Designing a minibinder against ribonuclease VapC

The surface covered by this binder is one face of a helix in ribonuclease VapC from Betaproteobacteria, together with the loop that follows. It offers a strip of nonpolar side chains bordered by glutamates. The binder is a 76-residue protein with three helices, the first of which lies along that strip. Every structure and outcome here comes from a model's prediction, not from an experiment.

Target sequence: MSEVFLAEPPAIYLTRAPLVVDASLLAACVFGEEERDAAEARLRGFSLHAPGLIDYELTNVAVTRLRRNELTLENAVLALAEFSMMELERHAPVPEEVVTIASRYRLTAYDAAYLWLAGALKAPLATFDRQLASAASDYLGKLPAP

Starting binder: SEDEELLAIIIKAKYLATFRYQARRRKSKLSPEEQRRAEEKAERALEKIIEVGEREGLSPEEMDELLEEALEEHNQ

In silico complex, binder last:
Amino acid sequence: MSEVFLAEPPAIYLTRAPLVVDASLLAACVFGEEERDAAEARLRGFSLHAPGLIDYELTNVAVTRLRRNELTLENAVLALAEFSMMELERHAPVPEEVVTIASRYRLTAYDAAYLWLAGALKAPLATFDRQLASAASDYLGKLPAP
Amino acid sequence: SEDEELLAIIIKAKYLATFRYQARRRKSKLSPEEQRRAEEKAERALEKIIEVGEREGLSPEEMDELLEEALEEHNQ
């Protein structure tokens, strides 16, 4: 008769560090851009997070490329279907907190939501947007130490 | 019809995306490059089943049933 064994997964398997990702990074993964390999490497091993608006941002990338004849409908639908299956946790930003960040860094509410989330999770932000990365670095550096 | 063509696009995307998702979640002893090649080969097999169904004139609903069964067998 077989013995029953209780096995615990490695601690690293259970607790992946959070990473906030924006549309620029995810678009590279989802639409097969030349930065795809670099983007996927950056995401590997993390628990991925974004504001819920990411869904609309990625959809709009596809719509814009369709209008420009840079993407076929078939490839757009496939890319967005793949995106919908990604393990990505969506968050609802707190609007009155987002607006203070947007005012401080002269960002749109959309960009400020990413900084807000990075601060709320105490997590890094991964982006190809240098200006957004700079604002995030400043914002996170000014948070109270734990 | 245009509606049937759009439905066929959605169905094919559903199964290709599901297959890629499940393949990426499986752990393997292969190197990352070897795993990518194996996944691409298995994906080509799925695309071939799609091509056969299209040549046989399957409706989108019949294609959905065929691909669902094929994916279940692949996961076994």

All substitutions are in the binder. Each variant is built on the running best, initially the starting design, and compared with it.

1. In the binder's first helix, Ile9 rests against target Glu74 and Val77, and Leu16 against target Leu78. Would the binder be expected to bind better or worse after p.Ile9Met/p.Leu16Ala? Far worse, and the model cannot place it reliably. Alanine may be too short to cover Leu78, although this pair alone cannot show which substitution is responsible.

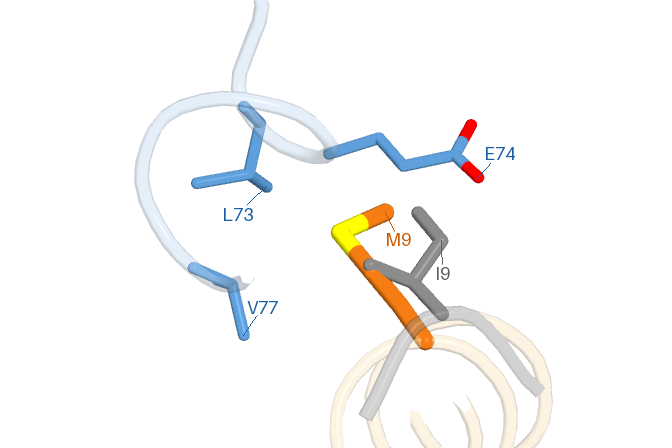
The p.Ile9Met site beside target Leu73, Glu74 and Val77, with the old side chain gray, the new one orange and target residues blue. Each close-up shows one of several predicted models, with close polar atoms joined by dashes; a bond that most other predictions lack is treated as absent in the text.

2. Binder Ala17 sits against target Ala81, Glu82 and Met85, while Arg24, further along the first helix, has no steady contact. Briefly, what does p.Ala17Lys/p.Arg24Tyr do to predicted binding? It impairs it greatly, leaving no dependable bound structure. Lysine could in principle pair with Glu82, but a site that fits a methyl group may have no room for it.

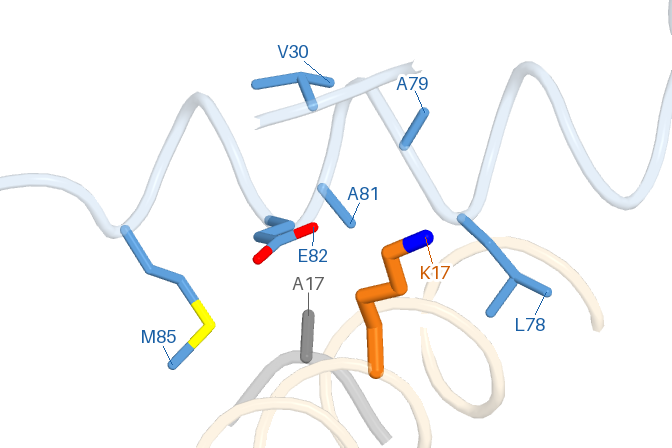
The p.Ala17Lys site with target residues including Leu78, Ala81, Glu82 and Met85.

3. Is p.Ala17Leu/p.Arg25Glu predicted to strengthen or weaken binding, given that it changes the same alanine and a first-helix arginine that forms a salt bridge with target Glu87? It is predicted to weaken it severely, and the binder's position becomes uncertain. Leucine may crowd the target helix, and glutamate at 25 could turn an attraction into a repulsion.

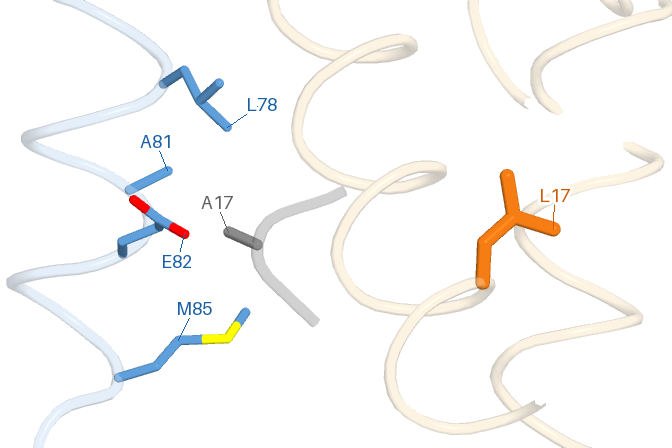
The p.Ala17Leu variant laid onto the earlier pose, beside target Leu78, Ala81, Glu82 and Met85.

4. Binder Tyr21, in the first helix, leans on target Met85, and Ser28 lies in a loop without lasting contact. Is p.Tyr21Trp/p.Ser28Ala predicted to bind less well than the running best? Yes, much less well, with no convincing docking. Tryptophan's larger ring system may fit poorly against Met85, though the loop substitution could also matter.

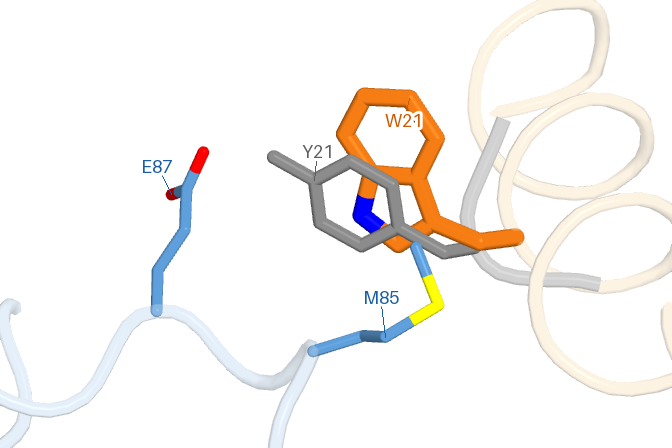
The p.Tyr21Trp site with target Met85 and Glu87.

5. Would predicted binding be better or worse after p.Ala17Leu/p.Arg24Val, which replaces the alanine facing target Ala81, Glu82 and Met85 and an arginine with no regular partner? Far worse, and no trustworthy complex emerges. The Arg25 side chain is kept this time, so suspicion shifts toward the leucine, although valine also tends to be a poor helix former.

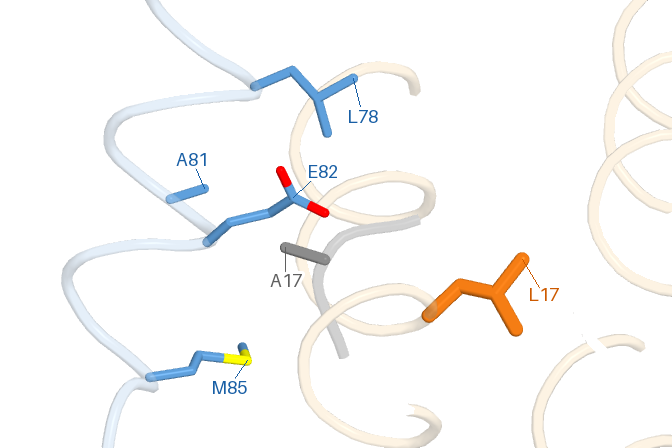
The p.Ala17Leu variant superposed on the earlier pose, near target Leu78, Ala81, Glu82 and Met85.

6. What is the computed effect of p.Ala17Leu/p.Arg25Tyr, which changes that alanine along with the arginine paired to target Glu87? Binding is badly impaired, and the model settles on no clear arrangement. Tyrosine cannot form a salt bridge, but the recurrence of leucine with different partners suggests that bulk at 17 is the common problem.

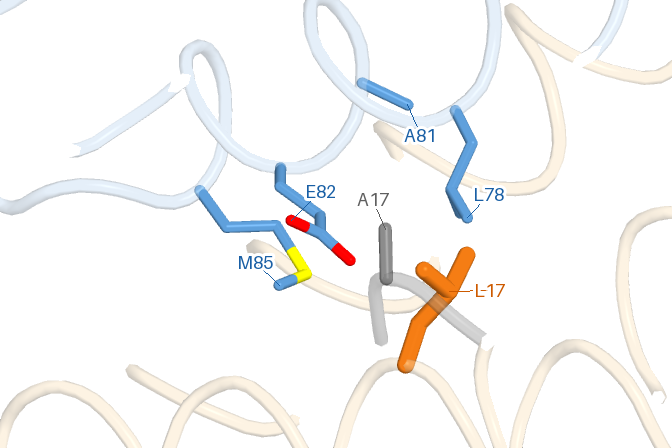
The p.Ala17Leu site with target Leu78, Ala81, Glu82 and Met85.

7. Binder Ile10, in the first helix, only grazes target Val77, whereas Ala17 sits snugly against the target. Is p.Ile10Leu/p.Ala17Tyr predicted to strengthen or weaken binding? To weaken it greatly, with the placement left unresolved. Leucine for isoleucine is a modest change, so the aromatic ring at 17 is the likelier cause, probably by holding the helices apart.

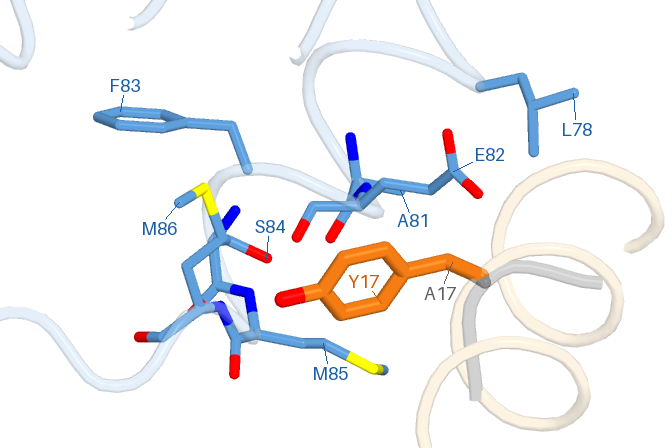
The p.Ala17Tyr variant laid onto the earlier pose, with target Leu78 and Ala81 through Met86.

8. Is p.Tyr21Trp/p.Arg24Ala expected to bind less well than the running best, in which Tyr21 touches target Met85 and Arg24 has no stable contact? Yes, far less well, and again the binder cannot be positioned with confidence. Tryptophan has now fared poorly with different partners, which suggests, without isolating it, that its shape does not suit this site.

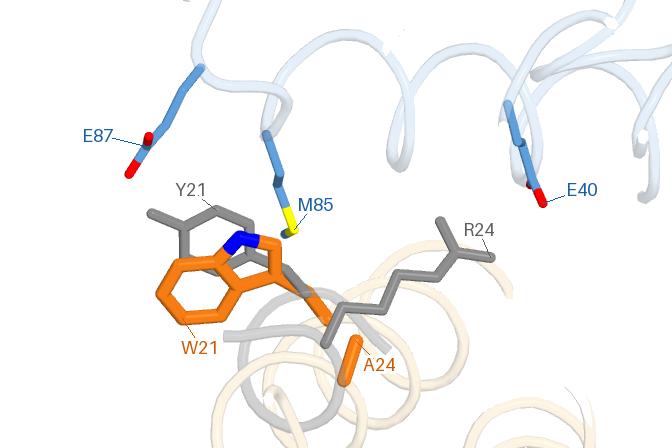
The p.Tyr21Trp/p.Arg24Ala sites with target Glu40, Met85 and Glu87.

9. Would the binder be predicted to bind better or worse after p.Ala17Glu/p.Arg25Lys, at the positions next to target Glu82 and Glu87 respectively? Far worse, without a credible bound structure. Lysine preserves the positive charge at 25, whereas glutamate at 17 adds both bulk and a negative charge near Glu82, making it the stronger suspect.

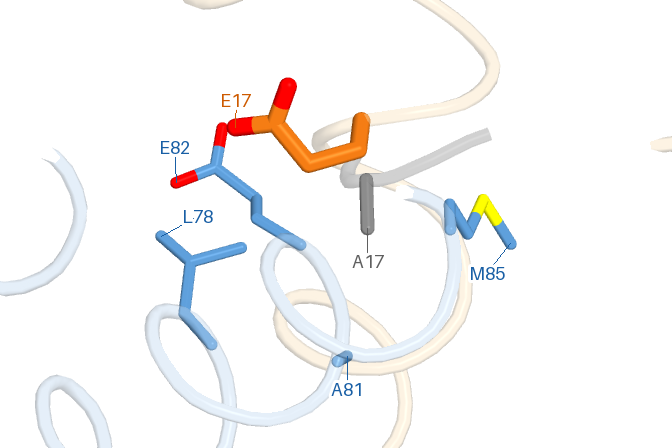
The p.Ala17Glu variant laid onto the earlier pose, beside target Leu78, Ala81, Glu82 and Met85.

10. Binder Ile9 touches target Glu74 and Val77, and Lys41, in the second helix, makes no steady contact. What does p.Ile9Met/p.Lys41Tyr do to predicted binding? It improves it, and this variant becomes the running best. Met9 keeps the old contacts and also reaches target Leu73. Tyr41 finds no regular partner, and the bridge from Arg25 to target Glu87 disappears. Methionine's flexible reach may explain the gain, though neither substitution is isolated. Its presence here also points to p.Leu16Ala as the likelier trouble in variant 1.

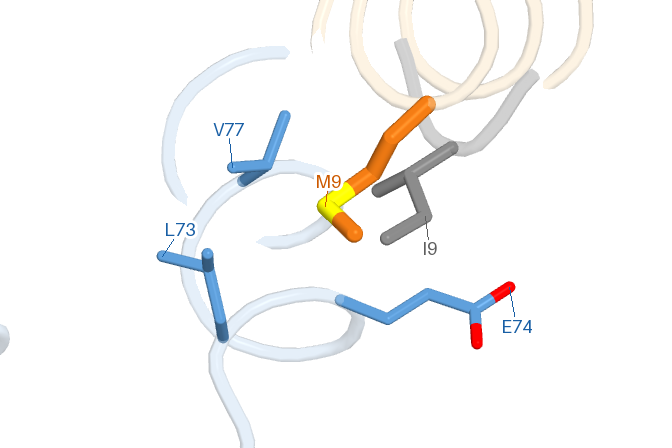
The p.Ile9Met site with target Leu73, Glu74 and Val77.

11. Binder Tyr21 lies against target Met85, which Asn75 of the third helix just brushes. Is p.Tyr21Phe/p.Asn75Leu predicted to strengthen or weaken binding? Neither; predicted binding stays about the same, and the running best is retained. Phe21 still meets Met85, while Leu75 makes no lasting contact. The ring, a good partner for methionine, seems to matter more than the hydroxyl.

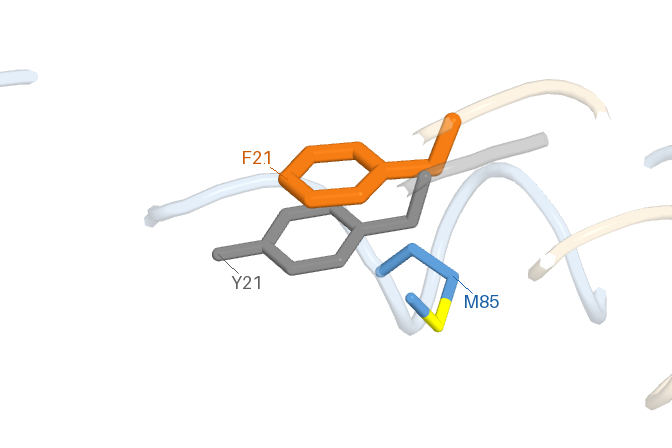
The p.Tyr21Phe site with target Met85.

12. Is p.Tyr21Ile/p.Asn75Phe, at those same positions around target Met85, predicted to bind less well than the running best? Yes, much less well, and the model loses a reliable placement. Branched isoleucine may be unable to reproduce the flat face of an aromatic ring, or phenylalanine at 75 may intrude on the interface.

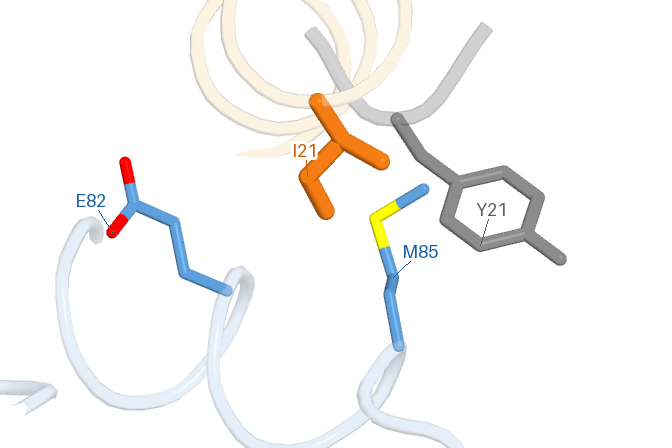
The p.Tyr21Ile site with target Glu82 and Met85.

13. In the first helix, binder Leu6 lightly touches target Leu73, and Met9 spans target Leu73, Glu74 and Val77. Would modelled binding be better or worse after p.Leu6Gln/p.Met9Leu? Far worse, with no well-defined complex. Glutamine makes the edge of this nonpolar patch more polar, and leucine lacks methionine's reach; either could be responsible.

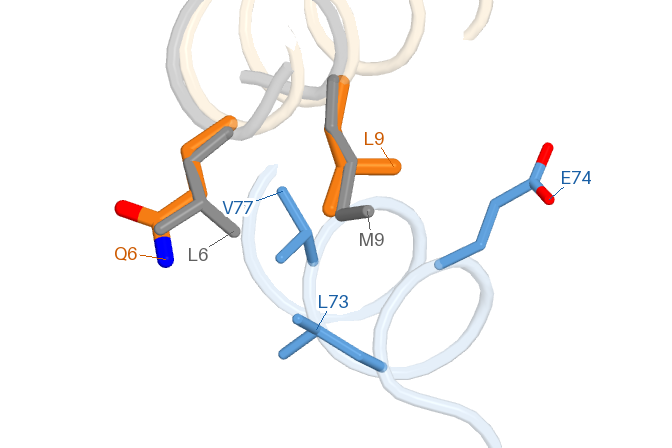
The p.Leu6Gln/p.Met9Leu sites with target Leu73, Glu74 and Val77.

14. Neither binder Ala45, in the second helix, nor Glu62, in the third, holds a steady contact. What does p.Ala45Lys/p.Glu62Gln do to predicted binding? It improves it greatly, giving a new running best that also retains Met9 and Tyr41. Lys45 hydrogen-bonds to the backbone of target Ser84 and lies against target Met85, while Gln62 has no regular partner. Binder Tyr41 now rests on Met85 and hydrogen-bonds to its backbone, and binder Thr18 regains the contact it had with Met85 at the start. Lysine's nonpolar stem and charged tip suit a helix end with exposed carbonyls, so recruitment of the second helix is a plausible explanation, though Gln62 may help indirectly.

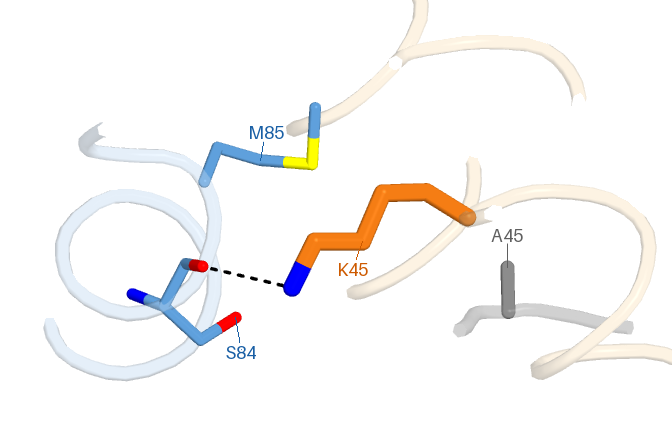
The p.Ala45Lys site with target Ser84 and Met85, the old binder laid onto the new pose.

15. Binder Lys14, in the first helix, skims target Ala81, and binder Glu73, in the third, lies near the like-charged target Glu74. Is p.Lys14Arg/p.Glu73Ala predicted to strengthen or weaken binding? To weaken it sharply. Arg14 still only skims Ala81, and Ala73 has no steady contact. Binder Arg25 recovers its bridge to target Glu87, but Arg24 loses the one it makes to target Glu82 in the running best, and Tyr41 loses both its hydrogen bond and its packing with target Met85. These losses may outweigh any relief from repulsion, though the contacts do not reveal why they occur.

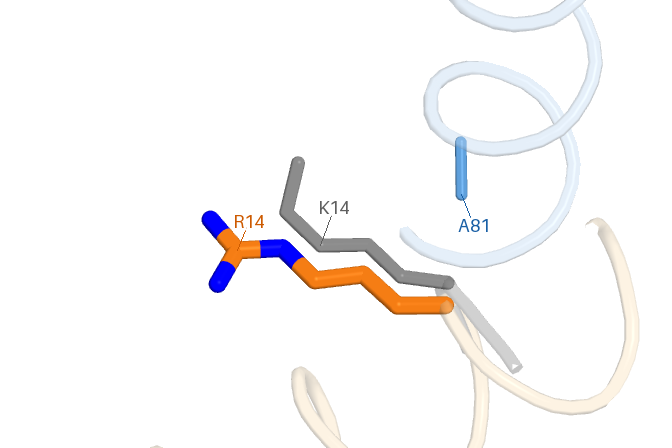
The p.Lys14Arg site with target Ala81.

16. Binder Thr18, in the first helix, touches target Met85, and Arg37, in the second, has no steady contact. Is p.Thr18Ala/p.Arg37Ala expected to bind less well than the running best? No, about as well, and the running best stays. Ala18 still touches Met85 and Ala37 remains unengaged, suggesting that a small side chain suffices at 18 without a hydroxyl.

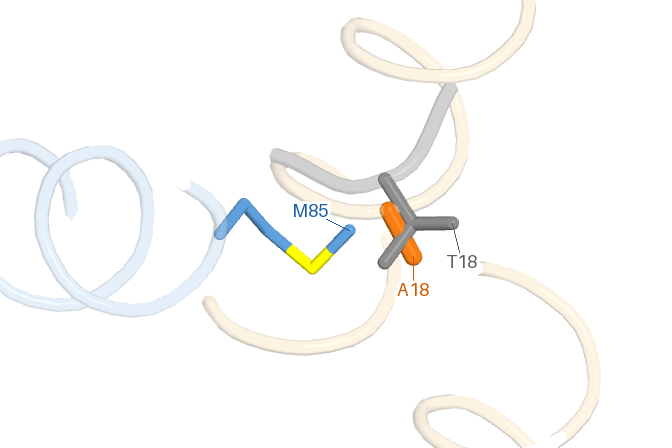
The p.Thr18Ala site with target Met85.

17. Binder Ala17 now sits against target Ala81 and Glu82, while Arg37 remains without a partner. Would predicted binding be better or worse after p.Ala17Glu/p.Arg37Glu? Far worse, and the docking becomes unreliable. Since variant 16 tolerates losing Arg37, crowding and repulsion at 17 are the likelier causes, although extra negative charge at 37 could contribute.

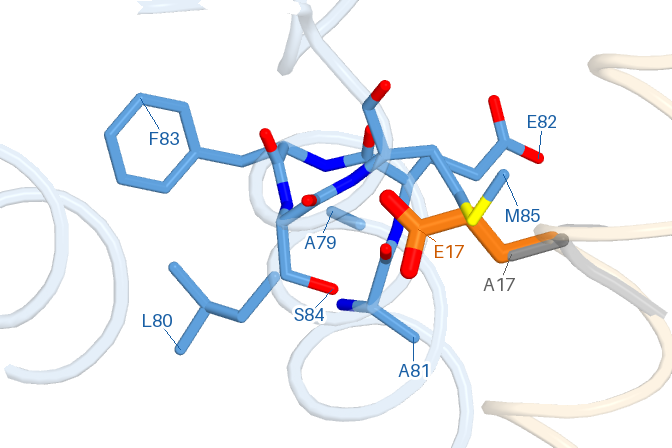
The p.Ala17Glu variant laid onto the earlier pose, with target Ala79 through Met85.

18. Binder Ile10 makes only glancing contact with target Val77, and Arg25 has no steady partner in the running best. What does p.Ile10Pro/p.Arg25Leu do to predicted binding? It impairs it greatly. Pro10 actually settles against Val77, and Leu25 stays unengaged, so these contacts do not explain the result. Proline lacks a backbone amide hydrogen and may distort the helix that carries most of the interface.

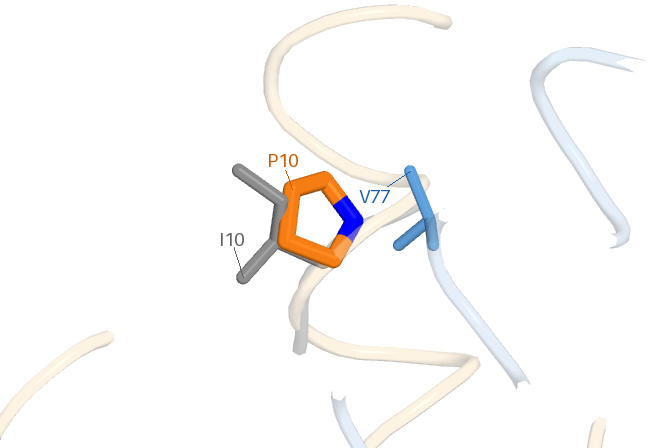
The p.Ile10Pro site with target Val77.

The overall best is variant 14, which carries p.Ile9Met/p.Lys41Tyr/p.Ala45Lys/p.Glu62Gln. It is predicted to bind far better than the starting design, and its interface is modelled with confidence.

Final binder: SEDEELLAMIIKAKYLATFRYQARRRKSKLSPEEQRRAEEYAERKLEKIIEVGEREGLSPEQMDELLEEALEEHNQ

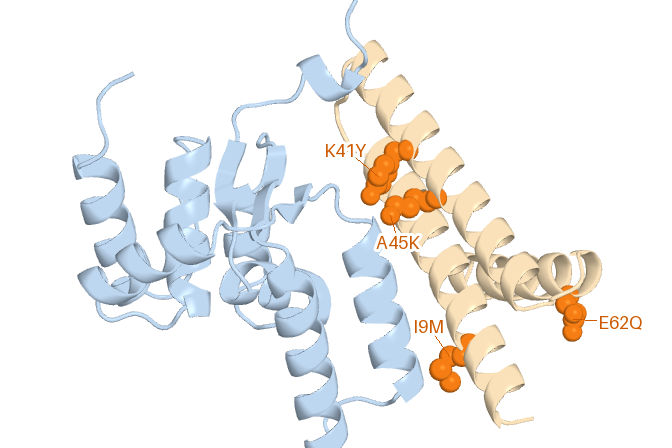
The final complex, with the target pale blue, the binder pale orange and the side chains that differ from the start as orange spheres.

The predictions favor a binder whose first helix fits closely along the target's nonpolar strip. Flexible Met9 covers target Leu73, Glu74 and Val77, small Ala13 meets target Val77 and Leu78, and Leu16 also covers Leu78. Position 17 appears to need a very small side chain against target Ala81 and Glu82, since every variant with lysine, leucine, tyrosine or glutamate there fares far worse. Binder Arg20 and Arg24 supply positive charge to target Glu82, while the bridge from Arg25 to target Glu87 appears dispensable.

Around target Met85, the predictions favor threonine or alanine at binder position 18 and tyrosine or phenylalanine at 21. From the second helix, Tyr41 and Lys45 combine nonpolar contact with hydrogen bonds to the backbone of target Met85 and Ser84 respectively, and Tyr41 also touches target Glu87.

Because the substitutions come in pairs, the cautions are inferences. The predictions argue against enlarging Ala17, shortening Leu16, placing tryptophan or isoleucine at 21, putting proline in the first helix, or weakening the nonpolar cover at 6 and 9. They also discourage removing an apparent charge repulsion in a way that costs the contacts with target Glu82 and Met85.